# Fitting a helical minibinder to the aromatic surface of a VWFA domain

How do you cover greasy side chains without stranding the charges beside them? That is the problem posed by this site on a VWFA domain-containing protein from Actinomycetota, where aromatic rings lie among arginines and glutamates, largely on loops.

Target sequence: MRPWRFGDALRLDVSATVGNAVRRGAGGPPIELAGDDFAVAEAQQRVRAATVLLLDMSFSMPLRGNWVPAKTVALALQALIEDQYPADAFHIVGFSDYARRLRPTDLVGAGWERVYGTNMEHAFRLARRLLRADPEARPRVLMVTDGEPTAHLEGGEPRFAWPPQPQTLRHTLAEAQRLSGVGATLNVFLLDHEPGAAQFVEQMARQVGGRVLYPNLDDLGSVVVRDFLRQRRG

Starting 72-residue minibinder: DLKEMEKEVKKSIDEKIKKGATEEELFKELKKFGLDEYPKRKTKEEKYKFVRMIQSVENHLYNKFKEKKKKQ

Structure prediction before any mutation:
């Protein structure tokens, strides 16, 4: 890959710099760069990002009507990143009893899972593995979920229990904490949920330097996209 | 009433297991039941309680087939 793909930003910034010099009426290229060259400096200082979107695929998601909006957001982020940040990595990870990577085509036809539980621990493990494989990128983790974890891994196998068990919560928090080790933050978009579920999710996000947002279903997409852009540009 | 519904659904599951229903079949039935019945709840509180009931039934189903696998 050329720096112009990277290179596209560089070529665009060079074009903007030359255009600015011409507009200043010098007739020739100026040696001085003005504050307008901020676009060039920003592009050169901008590090590509790697974003992992964790999508809860457990049965409560379609039951509460959350699954279609969550899929739509994932597809919208995919399109946004391909259009505006083509050098970024974007990974979609679906999780229920296990976590697995999802292709966009998997999302189009994906239904709710036939398996038990909400295994956030495995989702975090997979996210961390994906981010460690790309150490040059600024790591970000976004999660869309409607509840507390109800499964974790024991010897590579999921263990499901409801109501949520202390062991499962401890496994989940420990693995979330390890995201800090790869420099990632965790923002959680907590959908229509029981009032008590937020306490655990707030603790989990706080431990990884992130926060919890509480979108309505009808504005989930705009909330997630705005949060992504704020984090990407800041 | 949701407690009575929970009991009836668990009982139905147990009877169907005795008649040879598979875990996959029962899981599909539970998911359809949940999707059909959830919109009939009228308040936010009733919806929360219904989801908890479904989760309790899921746990029941999971444990029944976990026990069955251990006994074979």
């Amino acid at each position: 890959m050329r720096p112009w793909r990277f290179g596209d930003a560089l070529r665009l910034d060079v074009s903007a710099t030359v255009g600015n010099a011409v507009r200043r009426g010098a007739g020739g290229p100026p040696i001085e760069l003005a504050g307008d060259d901020f676009a060039v400096a920003e592009a050169q200082q901008r590090v590509r990002a790697a974003t992992v979107l964790l999508l809860d695929m457990s049965f409560s998601m379609p039951l509460r009507g959350n699954w279609v909006p969550a899929k739509t957001v994932a597809l919208a982020l995919q399109a946004l990143i391909e259009d505006q940040y083509p050098a970024d990595a974007f990974h979609i990870v679906g999780f229920s009893d296990y976590a697995r990577r999802l292709r966009p085509t998997d999302l189009v036809g994906a239904g709710w899972e036939r398996v038990y539980g909400t295994n956030m621990e495995h989702a975090f493990r997979l996210a961390r593995r994906l981010l460690r494989a790309d150490p040059e990128a600024r790591p970000r983790v976004l999660m869309v979920t409607d509840g507390e974890p109800t499964a974790h891994l024991e010897g590579g196998e999921p263990r499901f229990a409801w109501p949520p068990q202390p062991q499962t919560l401890r496994h989940t928090l420990a693995e979330a904490q390890r995201l800090s080790g790869v420099g990632a933050t965790l923002n959680v978009f907590l959908l229509d949920h029981e009032p008590g579920a937020a306490q655990f999710v707030e603790q989990m996000a706080r431990q990884v330097g992130g926060r919890v947002l509480y979108p309505n279903l009808d504005d989930l997409g705009s909330v997630v996209v705005r949060d992504f852009l704020r984090q990407r540009r800041g | 009433d949701l407690k009575e519904m929970e009991k009836e659904v668990k009982k139905s599951i147990d009877e169907k297991i005795k008649k040879g229903a598979t875990e996959e079949e029962l899981f599909k039935e539970l998911k359809k039941f949940g999707l059909d019945e959830y919109p009939k709840r009228k308040t936010k509180e009733e919806k929360y309680k219904f989801v908890r009931m479904i989760q309790s039934v899921e746990n029941h189903l999971y444990n029944k087939f976990k026990e069955k696998k251990k006994k074979q």

All structures are computed, and every gain or loss in binding is a model's estimate rather than a measurement. Each mutant is built on and compared with the current lead, initially the starting design. Residues belong to the binder unless marked as the target's.

## Where helices 2 and 3 meet the target

What does Lys32Asp/Leu35Tyr/Tyr62Asp do?

Prediction: The modelled interaction gets much weaker, and no reliable pose emerges. On helix 2, Lys32 has no steady partner, while Leu35 rests on target Phe59 and Leu63. On helix 3, Tyr62 lies against target Tyr116 and Phe160. Disturbing both hydrophobic patches may be too much.

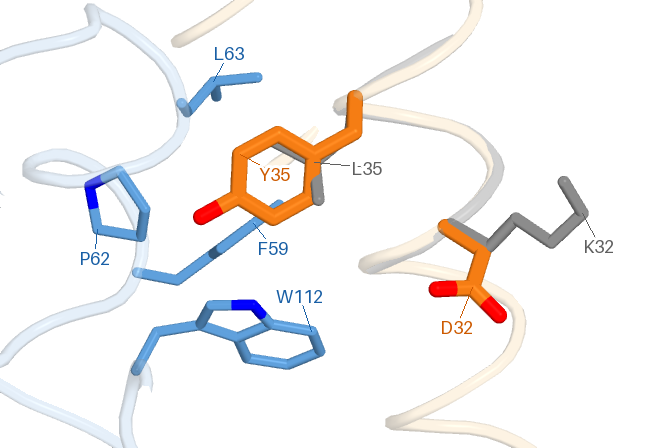
Leu35Tyr and Lys32Asp on the earlier pose near target Phe59, Leu63 and Trp112, with old side chains gray, new ones orange and target residues blue. The close-ups each come from a single predicted structure, whose polar contacts are dashed; only those that persist from model to model count as bonds in the text.

How does Glu58Ala/Asn59Thr/Tyr62Asp fare on helix 3?

Prediction: It is expected to hurt. Asp62 forms a salt bridge with target Arg114 but loses target Phe160, and Glu24 loses its own bridge to that arginine. Thr59 keeps the hydrogen bond to the target Trp162 backbone without asparagine's packing. Ala58 settles against target Tyr116 and Phe160, apparently too little compensation.

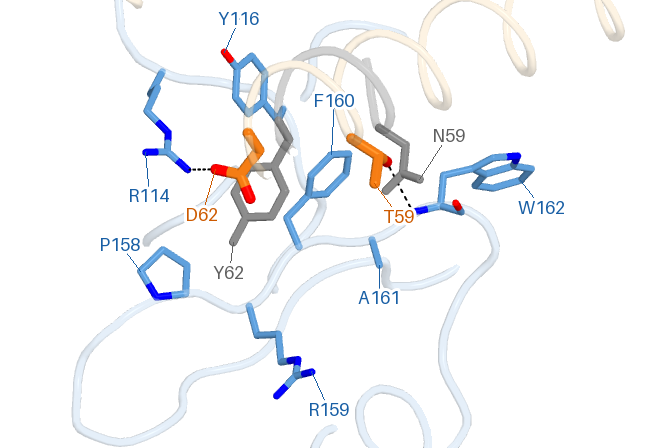
Tyr62Asp and Asn59Thr near target Arg114, Tyr116, Phe160 and Trp162.

What about Leu2Ser/Lys31Val/Lys32Asp?

Prediction: This mutant outperforms in silico and becomes the current lead. Val31 covers target Phe59 and Trp112 as lysine did, plausibly suiting those rings better without the charge. Neither Ser2, on helix 1, nor Asp32 makes steady contact. Leu35 gains target Pro62 and Glu58 gains target Tyr116 and Phe160, though no single change can be credited.

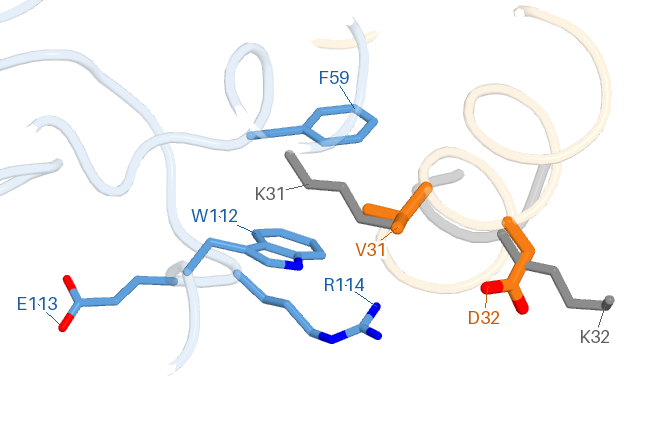
Lys31Val and Lys32Asp near target Phe59, Trp112 and Arg114.

## Around the target's tryptophans

Where does Val31Pro/Gln55Ile/Glu58Val lead?

Prediction: It is computed to be strongly unfavorable, with no dependable placement. Proline could kink helix 2 where it meets target Trp112. Isoleucine cannot reproduce Gln55's hydrogen bond to target Trp162, and Val58 adds another branched side chain that helices tend to dislike.

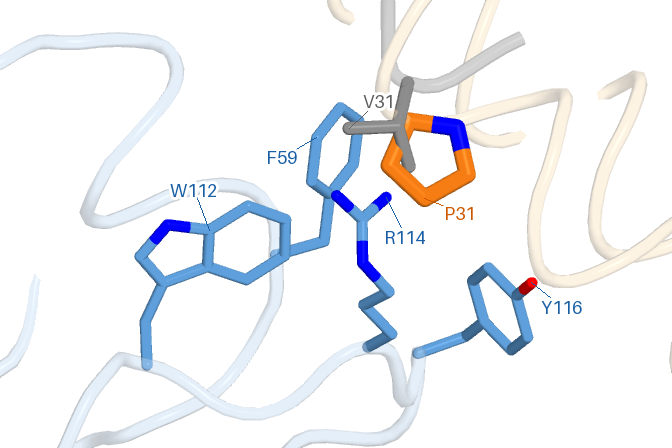
Val31Pro near target Phe59, Trp112 and Arg114.

What happens with Glu23Asp/Val51Ala/Asn59Leu?

Prediction: It should be very harmful; the model cannot place it confidently. Shortening Glu23 may break its hydrogen bond to target Tyr116, alanine offers target Leu63 and Arg64 less surface, and leucine's side chain cannot bond to the target Trp162 backbone.

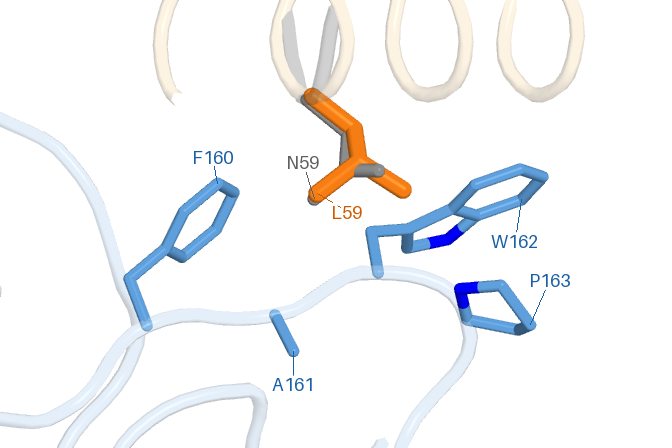
Asn59Leu on the earlier pose near target Phe160, Ala161 and Trp162.

And Val31Asn/Tyr38Phe/Gln55Asp?

Prediction: The mutant underperforms badly in silico, leaving its pose uncertain. Polar Asn31 and charged Asp55 would face the target's Trp112 and Trp162, possibly shedding water for little return. Phe38 removes a hydroxyl near target Leu63 and Arg64.

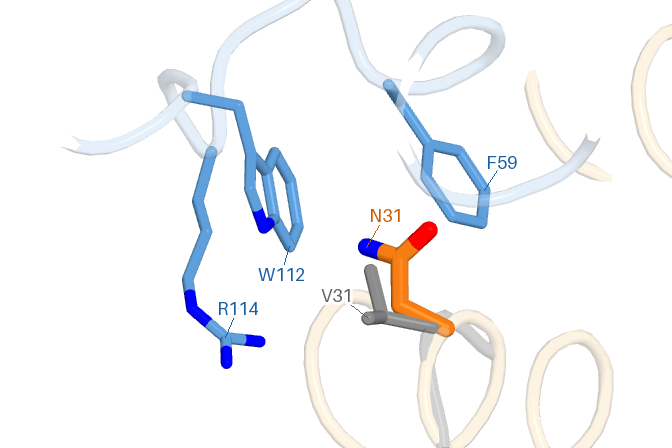
Val31Asn on the earlier pose near target Phe59, Trp112 and Arg114.

How does helix 3 respond to Arg52Trp/Glu58Gln/Tyr62Lys?

Prediction: Expected binding falls sharply, and no convincing pose remains. Arg52 both lies against target Trp162 and pairs with target Glu194, a salt bridge tryptophan cannot make. Gln58 is a mild change, but Lys62 replaces the ring serving target Tyr116 and Phe160.

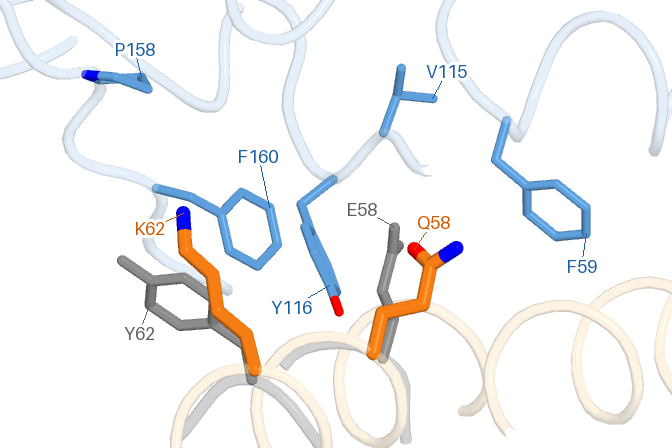
Glu58Gln and Tyr62Lys near target Tyr116 and Phe160.

## From the target's Leu63 to its Arg114 loop

What follows from Lys28Arg/Val51Ile/Leu61Arg?

Prediction: The modelled interaction weakens greatly. Arg28 brings positive charge close to target Arg114, which lysine only grazed, so repulsion may contribute. Ile51 retains target Leu63 and Arg64, while Arg61, like leucine, hardly reaches target Tyr116. Glu23 and Leu35 lose some packing.

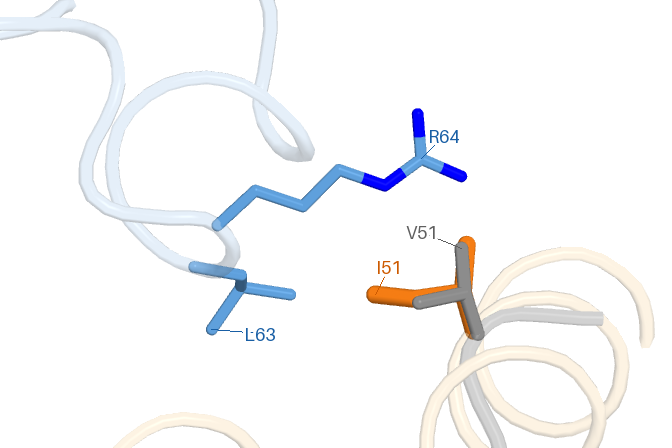
Val51Ile beside target Leu63 and Arg64.

Does Leu30His/Val31Ile/Glu58Asp shift the balance?

Prediction: It is computed to be unfavorable. Ile31 keeps valine's partners and adds target Arg114, but His30 loses a faint contact with target Phe59, and Asp58 retains target Phe160 without target Tyr116. Val51 also slips off target Leu63, suggesting that a local gain can accompany a poorer overall fit.

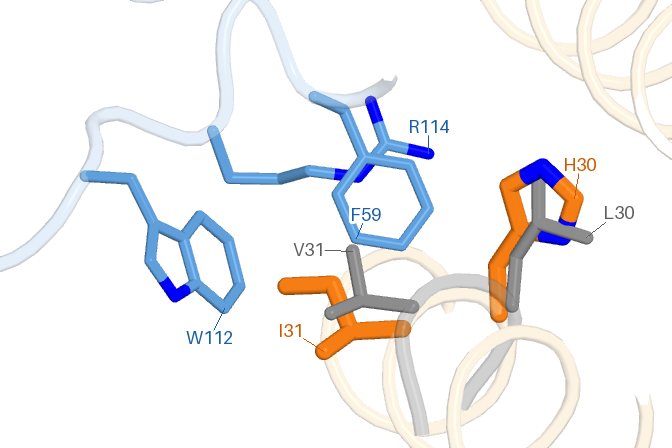
Val31Ile and Leu30His near target Phe59, Trp112 and Arg114.

What comes of Phe27Leu/Tyr38Phe/Leu61Ile?

Prediction: Though conservative, these changes are expected to hurt severely, and the pose is unresolved. Phe27 lies along target Arg114 and Val115, where leucine may not replace a flat ring. Position 38 again loses its hydroxyl, while Leu61 had little contact to lose.

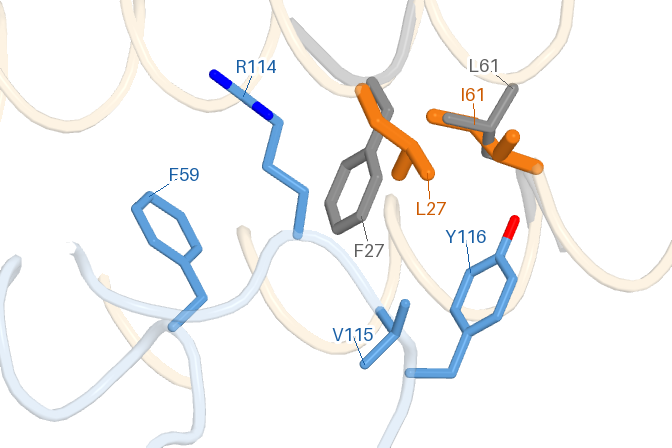
Phe27Leu and Leu61Ile near target Arg114, Val115 and Tyr116.

How about Glu23Arg/Phe50Tyr/Val51Ile?

Prediction: It falls far behind in silico. Arg23 still leans on target Tyr116 but lacks glutamate's hydrogen bond, and Tyr50 loses a marginal touch with target Leu63. Ile51 keeps its partners, yet appears in a second large drop, so its bulk may matter in ways the contacts don't show.

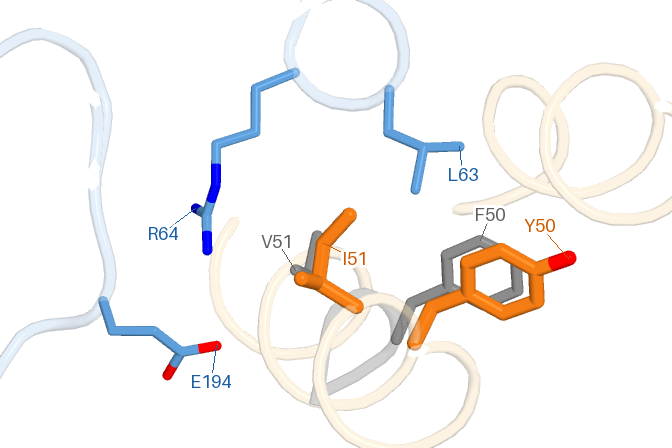
Val51Ile and Phe50Tyr near target Leu63, Arg64 and Glu194.

What is the effect of Tyr38Asp/Ser56Thr/Leu61Arg?

Prediction: The modelled interaction becomes far weaker. Asp38 abandons target Leu63 and Arg64, despite carrying the opposite charge to that arginine. Thr56 only brushes target Trp162, where serine packed, and Arg61 has no steady partner. Glu23 also releases target Tyr116, and Arg52 leaves target Trp162, suggesting widespread loosening.

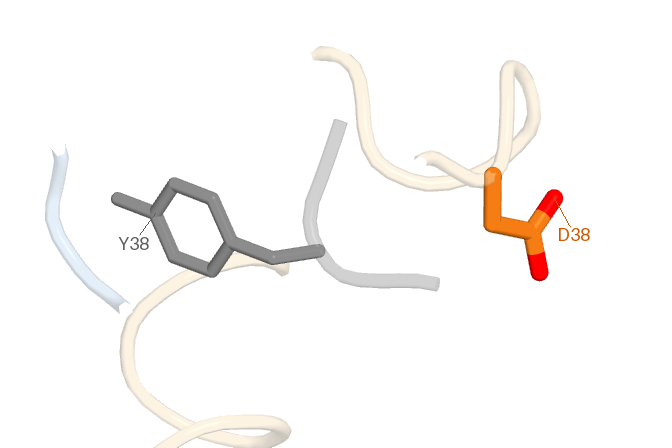
Tyr38Asp with the old binder laid onto the new pose and no target residue near enough to draw.

## Along helix 3 and the end of helix 2

How does the interface take Val51Phe/Ser56Val/Tyr62Leu?

Prediction: It is predicted to be highly harmful, with no trustworthy pose. Phe51 may crowd target Leu63 and Arg64, and Val56 may crowd target Trp162. Leu62 stays hydrophobic but offers target Tyr116 and Phe160 no ring.

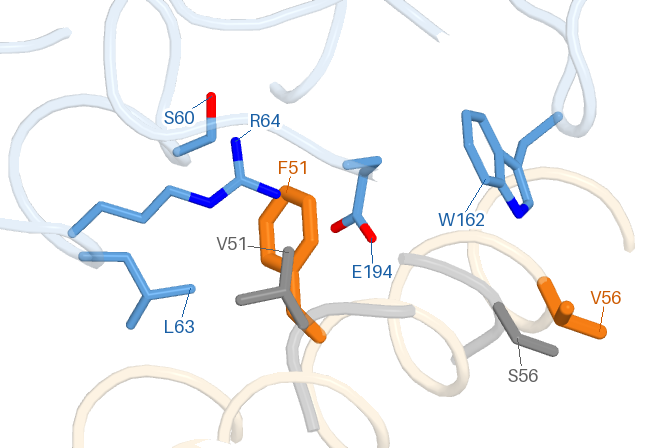
Val51Phe and Ser56Val near target Leu63, Arg64 and Trp162.

What does Pro39Ala/Glu58Ala/Tyr62Glu bring?

Prediction: It is computed to be very unfavorable, and docking is uncertain. Pro39 has no steady target contact, though it may shape helix 2. Trimming Glu58 while making position 62 acidic probably leaves target Tyr116 and Phe160 poorly covered.

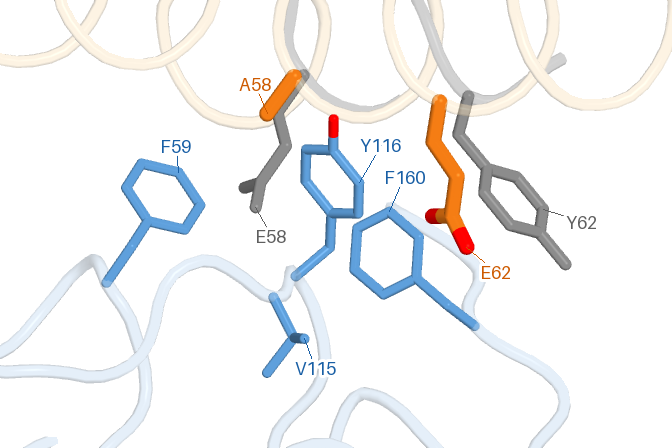
Tyr62Glu and Glu58Ala near target Tyr116 and Phe160.

Where does Leu35Phe/Tyr38Lys/Phe50Asn land?

Prediction: It is predicted to be harmless but no real advance, so the current lead stays. Phe35 keeps target Pro62 and Leu63 and adds target Trp112. Lys38 and Asn50 make no steady contact, but Lys47 now bonds to the target Arg64 backbone. Gains and losses seem to cancel.

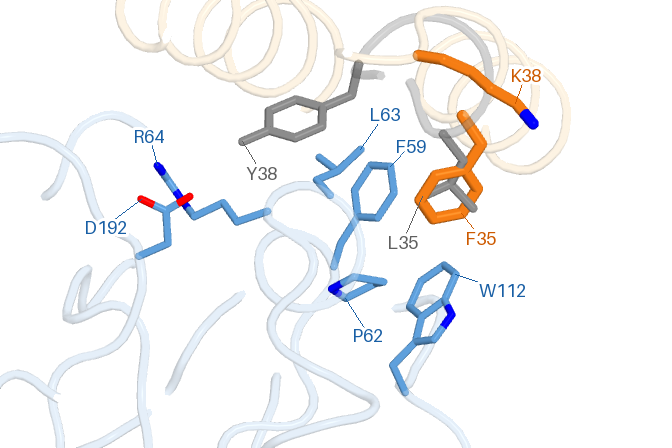
Leu35Phe and Tyr38Lys near target Pro62, Leu63, Arg64 and Trp112.

What about combining Val31Ile/Glu58Asp/Tyr62Ala?

Prediction: The mutant is expected to hurt a great deal, and no firm pose is found. Ile31 and Asp58 already appeared together in a milder setback. Removing the Tyr62 ring from target Tyr116 and Phe160 plausibly deepens the loss, although that earlier mutant also carried His30.

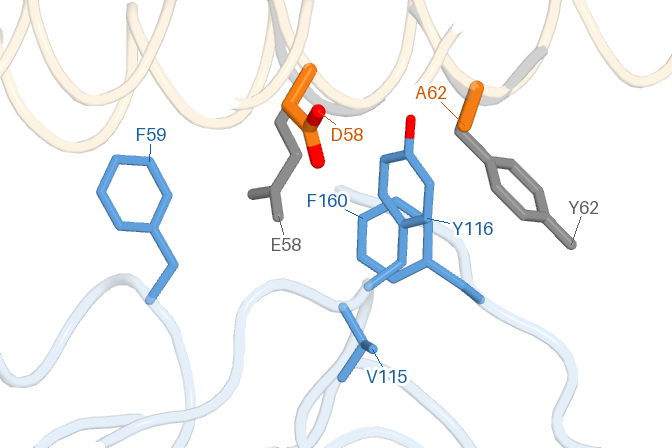
Glu58Asp and Tyr62Ala on the earlier pose near target Tyr116 and Phe160.

How does Tyr38His/Glu58Ala/Lys66Arg compare?

Prediction: The modelled interaction gets stronger, making this the current lead. His38 keeps its packing on target Leu63 and adds a hydrogen bond to that residue's backbone. Ala58 fits against target Tyr116, this time with Tyr62 intact. Arg66 avoids Lys66's close approach to target Arg159, perhaps easing repulsion. Lys28 gains a backbone hydrogen bond with target Arg114, while Gln55 loses its bond to target Trp162. The credit cannot be divided among the changes.

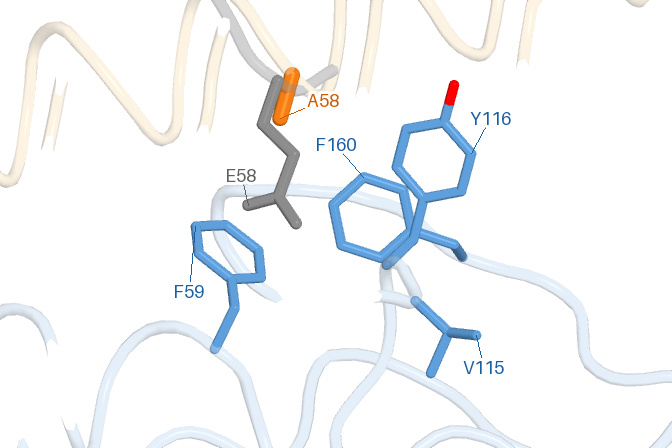
Glu58Ala near target Phe59, Tyr116 and Phe160.

What does Leu26Ala/Gln55Lys/Leu61Tyr do?

Prediction: It is computed to be about neutral, and the current lead stands. Lys55 stays against target Trp162 and forms a salt bridge with target Glu148, but nearby target Arg64 may offset that attraction. Ala26 and Tyr61 contribute little contact, and Lys28 loses its backbone bond.

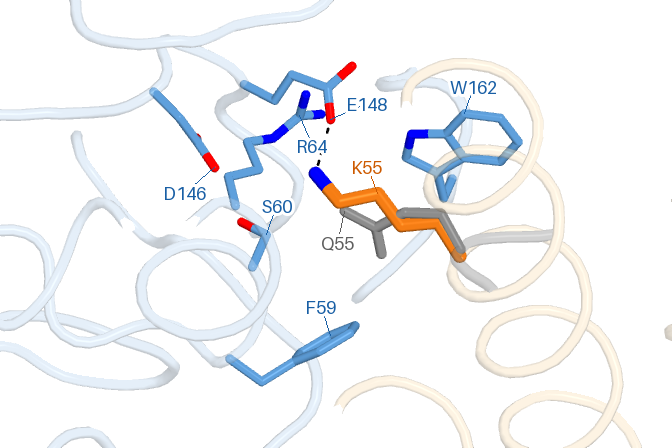
Gln55Lys near target Arg64, Glu148 and Trp162.

## The whole interface

The best design carries Leu2Ser/Lys31Val/Lys32Asp/Tyr38His/Glu58Ala/Lys66Arg. It far outperforms the start in silico, with a confidently modelled interface in which Asp32 now pairs with target Arg114.

Final sequence: DSKEMEKEVKKSIDEKIKKGATEEELFKELVDFGLDEHPKRKTKEEKYKFVRMIQSVANHLYNKFREKKKKQ

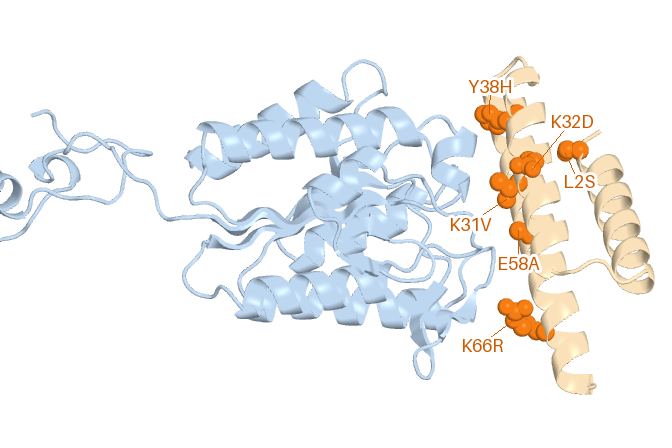
The final complex, with the target pale blue, the binder pale orange and side chains that differ from the start as orange spheres.

Changes always came in groups, so what this target wants is an inference. On helix 2, the predictions favor aromatic Phe27 along the target's Arg114 loop, compact Val31 against target Phe59 and Trp112, and leucine or phenylalanine at 35. Glu23 and His38 supply hydrogen bonds to target Tyr116 and the target Leu63 backbone.

On helix 3, they favor Val51 beside target Leu63, Arg52 paired with target Glu194, and Gln55, Ser56 and Asn59 around target Trp162, with Asn59 bonding to its backbone. Small Ala58 works when Tyr62 spans target Tyr116 and Phe160.

The predictions argue against replacing Tyr62, resizing Val51 or putting proline or asparagine at 31, since every such mutant underperforms. They also suggest caution with added positive charge near the target's arginines, and with trading aromatic packing for a salt bridge.